# Side-chain swaps in a minibinder against a Coccomyxa acetyltransferase

Target sequence: MHTFSLASCFQSKGLPSPRGFLVTISSGLRPSRSIRLARIEDVTRLEEQAKATDWNLAQLEEEVNRSISTFLISEDRGAMQGFAVGWHVAGELQVMAIAVDEACRRMGIGQMLLEELLDISARKGDTTAVLEVKASNQGALSLYSKLDFDEVGRRHKYYPNGEDALLLKKSL

Starting binder sequence: DDDDEEEYEEYLEERKEYLDALADLVEAAESSSNPSSRRFFKNKVRRNLARFRRFLASYAAEAA

Predicted complex (target, then binder):
Amino acid sequence: MHTFSLASCFQSKGLPSPRGFLVTISSGLRPSRSIRLARIEDVTRLEEQAKATDWNLAQLEEEVNRSISTFLISEDRGAMQGFAVGWHVAGELQVMAIAVDEACRRMGIGQMLLEELLDISARKGDTTAVLEVKASNQGALSLYSKLDFDEVGRRHKYYPNGEDALLLKKSL
Amino acid sequence: DDDDEEEYEEYLEERKEYLDALADLVEAAESSSNPSSRRFFKNKVRRNLARFRRFLASYAAEAA
Repeated sequence: MHTFSLASCFQSKGLPSPRGFLVTISSGLRPSRSIRLARIEDVTRLEEQAKATDWNLAQLEEEVNRSISTFLISEDRGAMQGFAVGWHVAGELQVMAIAVDEACRRMGIGQMLLEELLDISARKGDTTAVLEVKASNQGALSLYSKLDFDEVGRRHKYYPNGEDALLLKKSL
Repeated sequence: DDDDEEEYEEYLEERKEYLDALADLVEAAESSSNPSSRRFFKNKVRRNLARFRRFLASYAAEAA
């Protein structure tokens, strides 16, 4: 079916993490694959995924402790697969970054990270989620549409290479 | 009365969320050496500042 990697289409960088606890599919079980909140000791283990972004490790460390941020990681048997960062600002989730390891693409990890981020956001009382994406990224646009994101803005020649960005919004 | 105090406390909490986000975005923009990253964070500053201004105007109108 149509699957895609958010990391391949994702250029944005975000900062910081809240503390907080994973309230997800890991319901007390020990699955070989899980999505959870990042801890400070996870940051150096994300070096490869962070290199696909413009974030440095110090910025990621700030994410762990930032009260308005939700910083999620996905891992499988101790191997880091990807991460996502969203900021909660006055009832709005702002998706700051999603990065998935190249070796883990086409496995739906970006979608799972985004879905968990949206779920946590809704439980915190956020009523909307927003993100920006390159207008040429058909795969990402297809996923966002499937997850009920709608285009609400467009910025012409937003990226250095002259590509437009779309601003997408979802009601939660 | 009790309703006014709760509204002011909610106002203060929401105001803090905007101010914290704006401060962090400005810091990230200023510390970014990559022009693409600086543009990203500055754009987030602009958007959240516009939201903040609307929030302030909305509260002032209700308080009147």

The target is a probable [ribosomal protein S18]-alanine N-acetyltransferase from Coccomyxa, and the 64-residue binder meets it with two helices. Helix 1 lies against target Arg66, Trp87, Val89 and Ala90. Helix 2 crosses the target strands bearing Glu92, Gln94, Met96, Val130 and Arg155, and reaches the loop at Tyr158.

Every structure and binding outcome here is computed; none is measured. Each mutant is compared with the parent sequence, meaning the best design so far.

## 1. Y18L

With Y18L, binding to the target would probably be compromised. In binder helix 1, Tyr18 rests against target Val89 and Ala90, whereas leucine reaches only Ala90. The smaller side chain likely covers less of this nonpolar patch, so tyrosine stays.

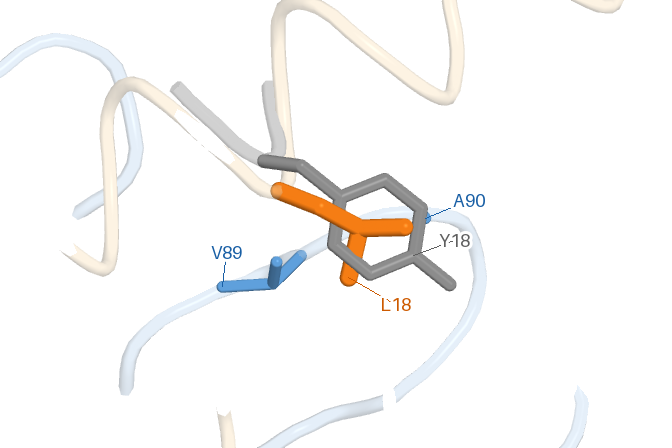
Y18L beside target Val89 and Ala90, with the old side chain in gray, the new one in orange and target residues in blue. In every panel, a dashed line is a polar contact in that particular model; some don't hold up in repeat predictions, and the text doesn't count them.

## 2. R47D

Logged R47D. Predicted affinity for the target: maintained. Arg47 in binder helix 2 forms a salt bridge with target Glu92 and leans on Val130. Aspartate gives up both, pairing with target Arg155 while sitting near the like charge of Glu132. The mixed charges of this surface may offer a partner to either sign. The swap is not kept.

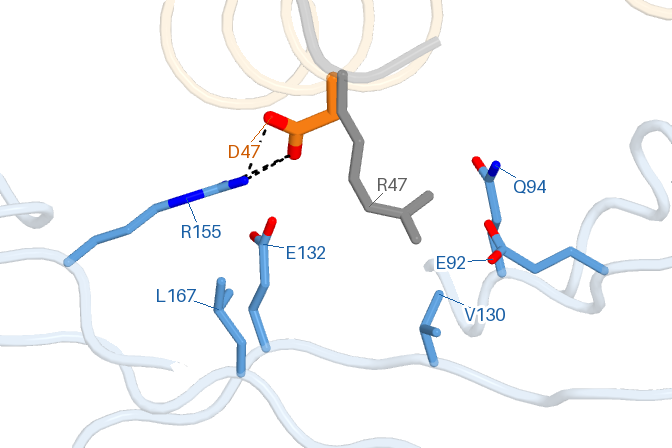
R47D among target Glu92, Val130, Glu132 and Arg155.

## 3. R51E

Against the parent sequence, the modelled binding of R51E is judged far worse. Binder Arg51, in helix 2, hydrogen-bonds to the backbone of target Val89 and Ala90 and lies against Glu92 in a salt bridge. With glutamate, the binder cannot be placed reliably. A plausible cause is that a carboxylate cannot donate those hydrogen bonds and would repel Glu92. Arginine stays.

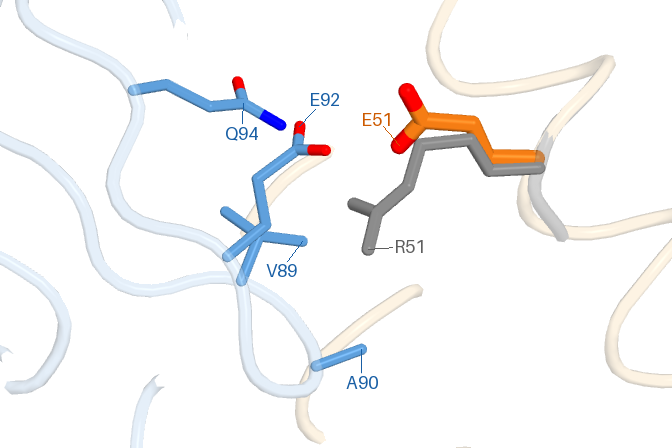
R51E laid onto the parent's pose, with target Val89, Ala90, Glu92 and Gln94.

## 4. F40K

The F40K mutant should bind far less avidly than the parent sequence, according to the prediction. Binder Phe40, in helix 2, sits against target Met96, and the lysine version finds no dependable docking position. Putting a charge in place of a nonpolar ring probably carries a high desolvation cost here. The swap is dropped.

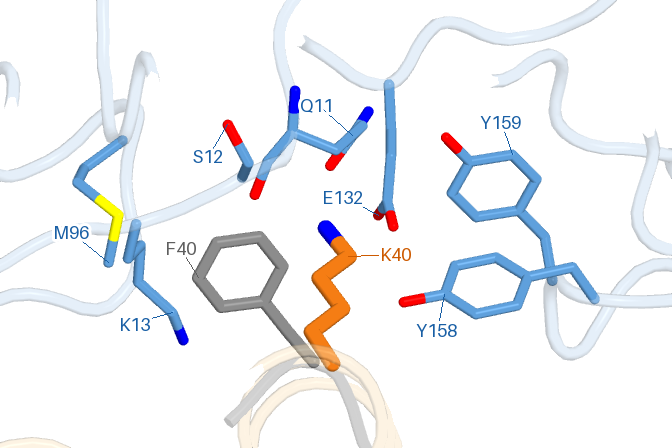
F40K overlaid on the parent's pose, near target Met96, Glu132, Tyr158 and Tyr159.

## 5. D24L

Entry note: D24L is predicted to bind more tightly than the parent sequence. Asp24 in binder helix 1 contacts target Arg66 and Trp87, forming a salt bridge with the arginine. Leucine loses the charge pair but keeps both neighbours and adds target Ile68. Nonpolar coverage seems to be worth more here than the salt bridge.

Elsewhere, binder Ser31 and the backbone of Ala28 gain hydrogen bonds to target Gln59, and binder Phe40 meets target Asp54, which may also help. D24L is carried forward into the parent sequence.

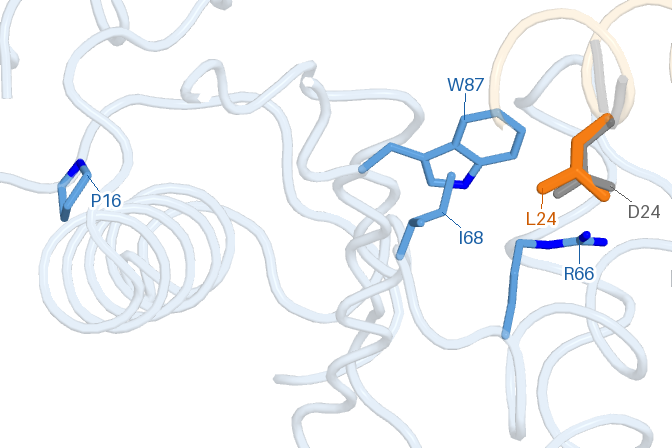
D24L with target Arg66, Ile68 and Trp87.

## 6. R39N

With R39N, binding would probably be about unchanged. At this position in binder helix 2, both arginine and asparagine hydrogen-bond to the backbone of target Tyr158 and touch Pro160, so the charge appears dispensable. Among other shifts, binder Phe40 gains target Trp55 while the hydrogen bonds to target Gln59 disappear. Arg39 stays.

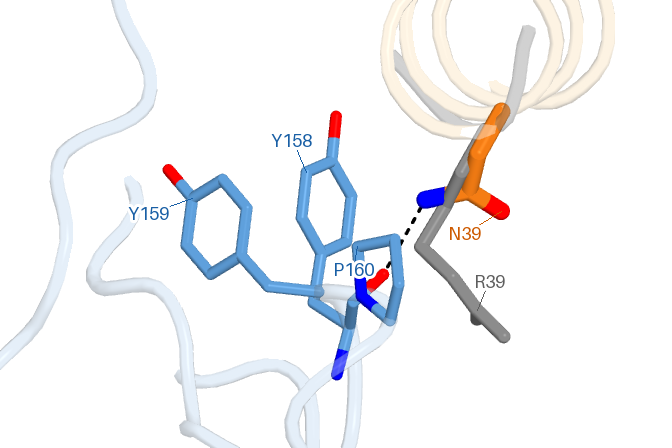
R39N alongside target Tyr158, Tyr159 and Pro160.

## 7. E14R

Logged E14R. Computed affinity: worsened. Glu14 in binder helix 1 touches target Ala90, and so does arginine, leaving the result unexplained locally. Farther away, binder Ala28, Ser31 and Phe41 lose their contacts with target Gln59, which could reflect a shift in how the binder sits. Glutamate is retained.

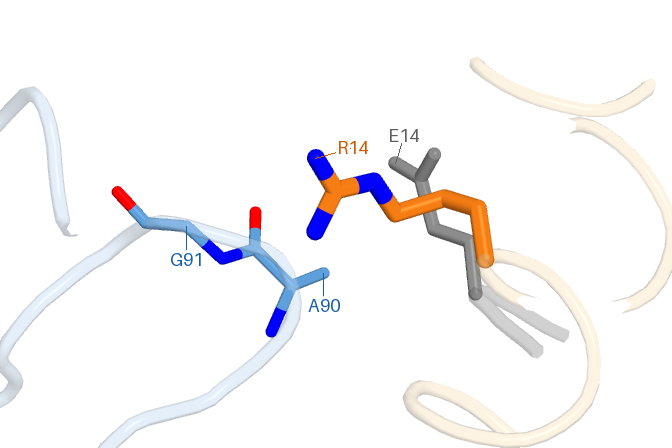
E14R near target Ala90 and Gly91.

## 8. F52L

Compared with the parent sequence, F52L is judged equivalent in predicted binding. Neither phenylalanine nor leucine makes lasting contact with the target from this spot in binder helix 2, and the side chain remains hydrophobic. The swap is not adopted.

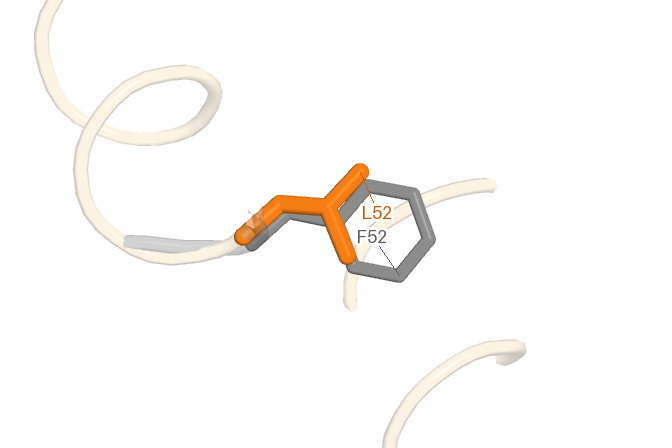
F52L, with no target residue close enough to draw.

## 9. N48H

The N48H mutant is expected to bind far less avidly than the parent sequence. Asn48 in binder helix 2 hydrogen-bonds to target Gln94, which histidine only grazes. Two amides can pair neatly, and the bulkier ring probably cannot reproduce that geometry. Asparagine stays.

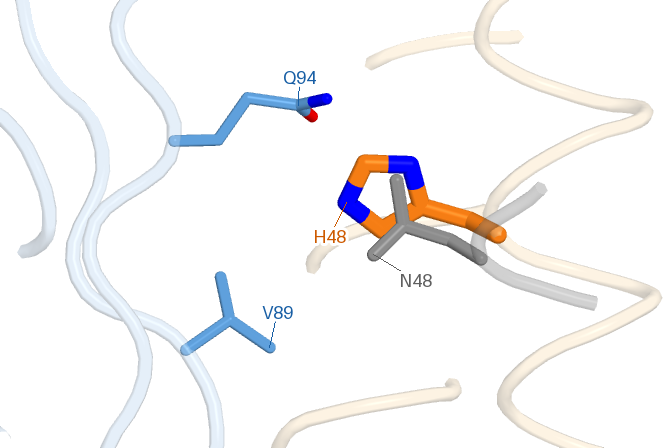
N48H with target Val89 and Gln94.

## 10. F40K

Entry note: F40K, now on the Leu24 background, is predicted to bind far less tightly than the parent sequence. Binder Phe40 here contacts target Asp54 as well as Met96, and lysine again leaves the binder's placement uncertain. The nearby acid apparently does not make a positive charge an adequate substitute for the ring, which is retained.

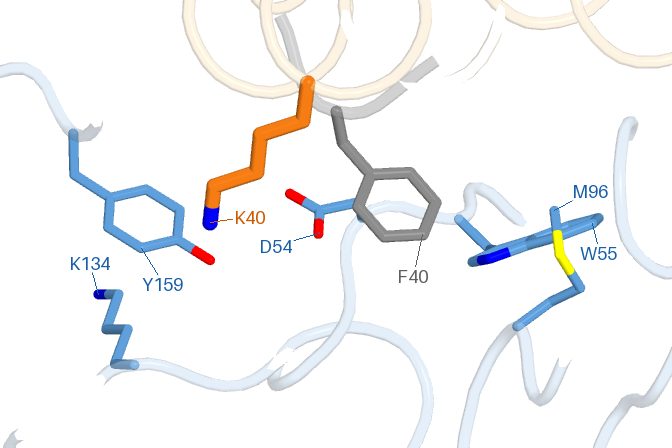
F40K laid onto the parent's pose, with target Asp54, Trp55 and Met96.

## 11. A28L

With A28L, predicted binding is improved. Ala28 in binder helix 1 offers only a backbone hydrogen bond to target Gln59. Leucine preserves it and adds side-chain contact with target Trp55, Gln59 and Trp87, probably filling space beside the tryptophans that a methyl group cannot reach. Binder Phe41 loses its contact with target Gln59. A28L joins D24L in the parent sequence.

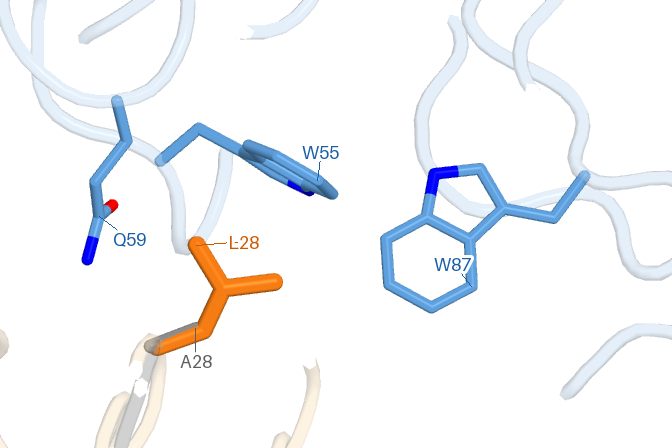
A28L among target Trp55, Gln59 and Trp87.

## 12. K44Q

Logged K44Q. Expected affinity: maintained. Lys44 in binder helix 2 lies along target Met96 and forms a salt bridge with Glu132; glutamine merely brushes both. Binder Arg47 also loses target Val130. These contacts seem to add little net benefit, perhaps because the charge pair only just repays its desolvation. Lysine stays.

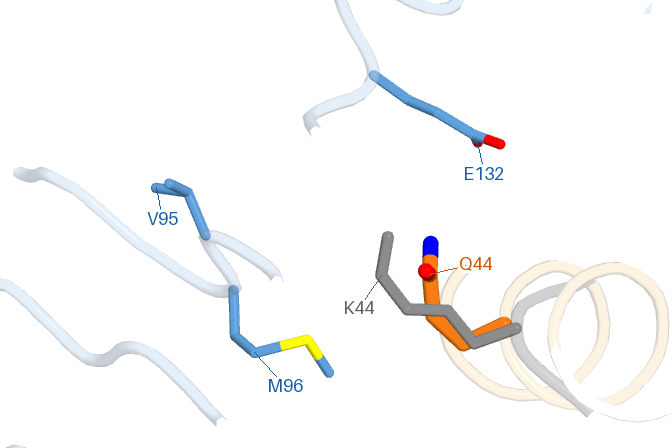
K44Q beside target Val95, Met96 and Glu132.

## 13. N43A

Set against the parent sequence, N43A has equivalent modelled binding. Asn43 in binder helix 2 rests on target Tyr158, and alanine does the same. The amide makes no hydrogen bond to the target in this parent, which may explain why it can be trimmed. The swap is not kept.

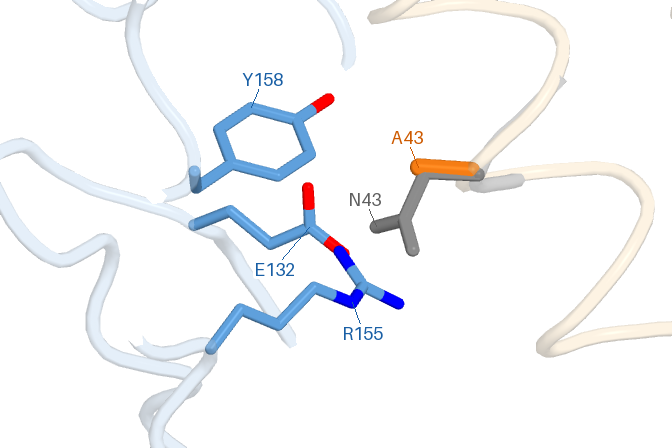
N43A near target Glu132, Arg155 and Tyr158.

## 14. R39K

The R39K mutant is expected to bind much as the parent sequence does. Lysine repeats the contacts of binder Arg39, hydrogen-bonding to the backbone of target Lys157 and lying against Tyr158, as suits another long, flexible donor. Binder Ser36 gains contact with target Pro160 without evident benefit. Arginine remains.

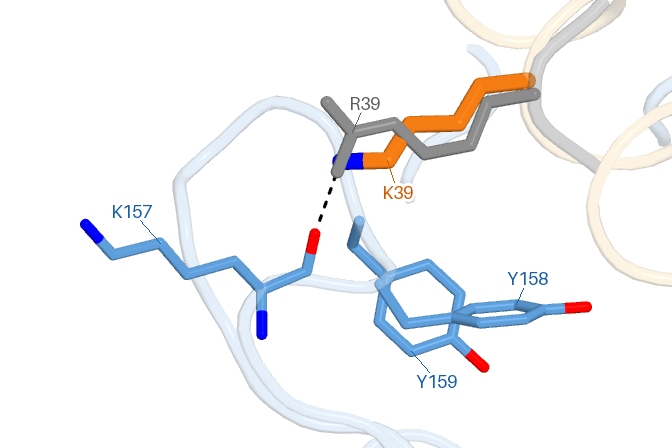
R39K alongside target Lys157, Tyr158 and Tyr159.

## 15. L24Y

Entry note: L24Y is computed to bind about as tightly as the parent sequence. Tyrosine covers target Arg66, Ile68 and Trp87 just as leucine does, suggesting that this patch accepts either aliphatic or aromatic bulk. Binder Tyr18 also picks up target Val89, and binder Ala21 reaches target Trp87. Leu24 stays.

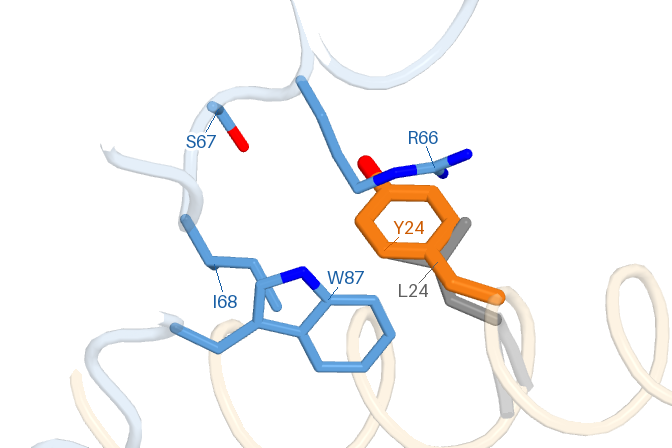
L24Y with target Arg66, Ile68 and Trp87.

## 16. A21T

With A21T, binding would probably be unaffected. Ala21 in binder helix 1 touches target Val89, and threonine extends to Trp87 as well. There appears to be room for a small branched side chain, but the extra contact brings no predicted gain. Alanine is retained.

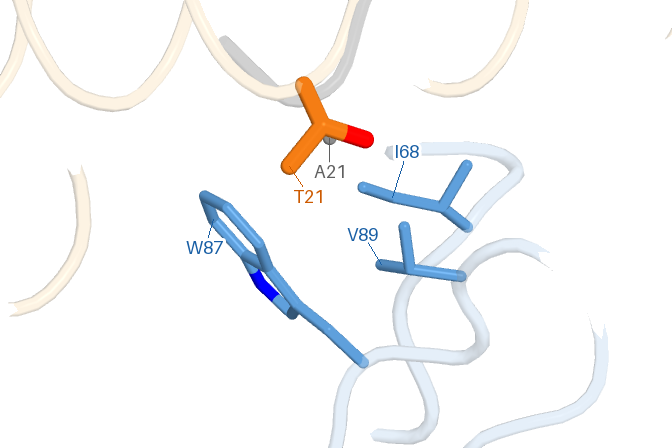
A21T beside target Ile68, Trp87 and Val89.

## 17. F41M

Logged F41M. Predicted affinity: greatly worsened. Phe41 in binder helix 2 rests against target Asp54 and Trp55; methionine keeps Trp55 but trades Asp54 for Met96. Binder Leu28 loses target Trp55, and both it and binder Ser32 lose hydrogen bonds to target Gln59.

New contacts, from binder Asn34 to target Asp54 and binder Phe40 to target Met96, do not compensate. The rigid ring may organize this end of the interface in a way flexible methionine cannot. Phenylalanine stays.

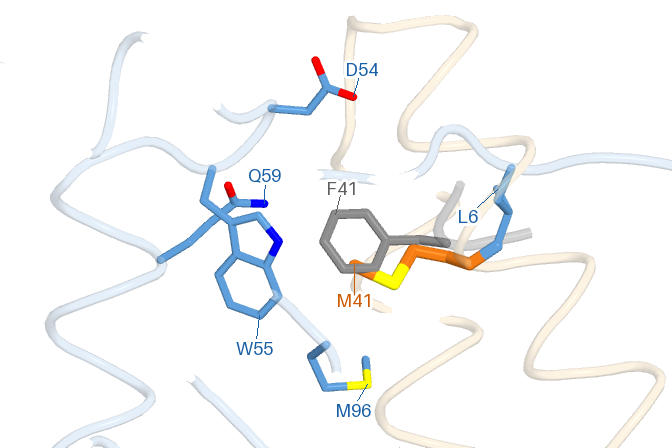
F41M among target Asp54, Trp55, Gln59 and Met96.

## 18. E17V

Relative to the parent sequence, the computed binding of E17V is judged equivalent. Glu17 in binder helix 1 hydrogen-bonds to the backbone of target Ala90, while valine leans on target Val89 instead. The nonpolar contact may offset the lost bond. The swap is not adopted.

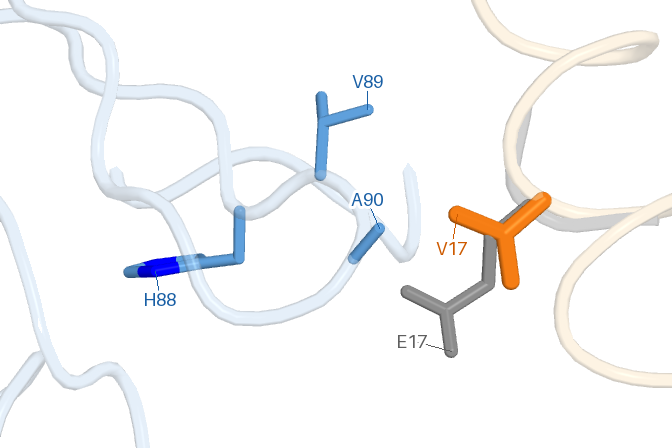
E17V near target His88, Val89 and Ala90.

## 19. E17Q

The E17Q mutant is expected to bind about as avidly as the parent sequence. Glutamine preserves the hydrogen bond to the backbone of target Ala90, and binder Ala21 gains target Trp87. Together with valine, this suggests that binder position 17 needs no negative charge. Glu17 remains.

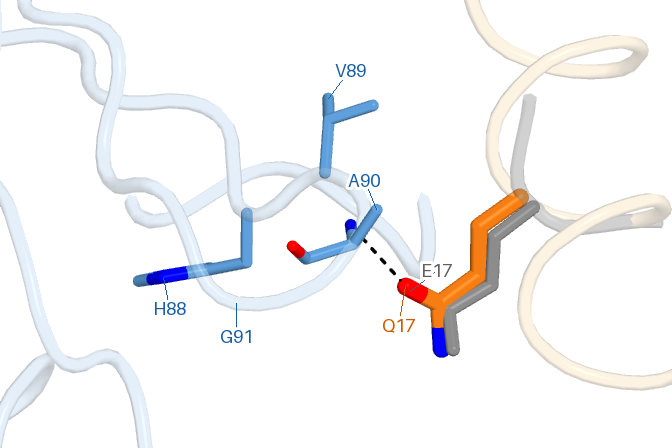
E17Q with target His88, Val89, Ala90 and Gly91.

## Final design

The best design carries D24L and A28L. It is predicted to bind far better than the starting binder, and its interface is modelled with confidence.

Final binder sequence: DDDDEEEYEEYLEERKEYLDALALLVELAESSSNPSSRRFFKNKVRRNLARFRRFLASYAAEAA

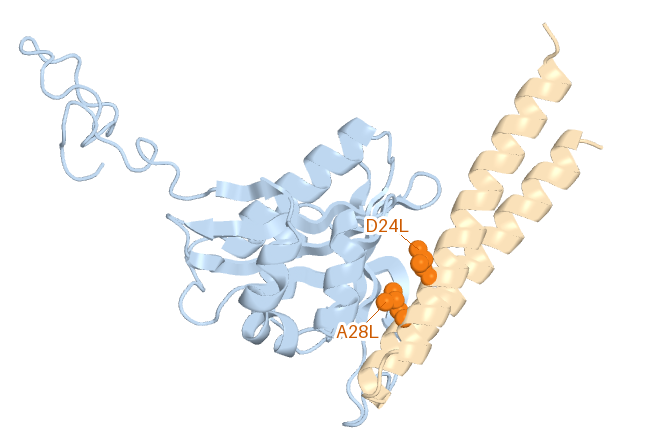
The final complex, with the target in pale blue, the binder in pale orange and the D24L and A28L side chains as orange spheres.

## What this target wants from a binder

On binder helix 1, the predictions favor hydrophobic bulk around target Trp87: leucine or tyrosine at position 24 to reach target Ile68, and leucine at 28 to reach target Trp55. They also prefer tyrosine over leucine at binder position 18, and glutamate over arginine at 14.

On helix 2, they favor keeping binder Phe40 and Phe41 against the target's Asp54–Trp55 loop, binder Asn48 paired with target Gln94, and binder Arg51 engaging target Glu92 and the Val89–Ala90 backbone. The swaps most worth avoiding are F40K, F41M, N48H and R51E, each with a large predicted loss.

Binder positions 17, 21, 39, 43, 44, 47 and 52 tolerate the single swaps tried, even where a salt bridge is lost or exchanged. Overall, the predictions favor preserving the aromatic and hydrogen-bonding anchors of helix 2 while covering more of the target's nonpolar surface with helix 1.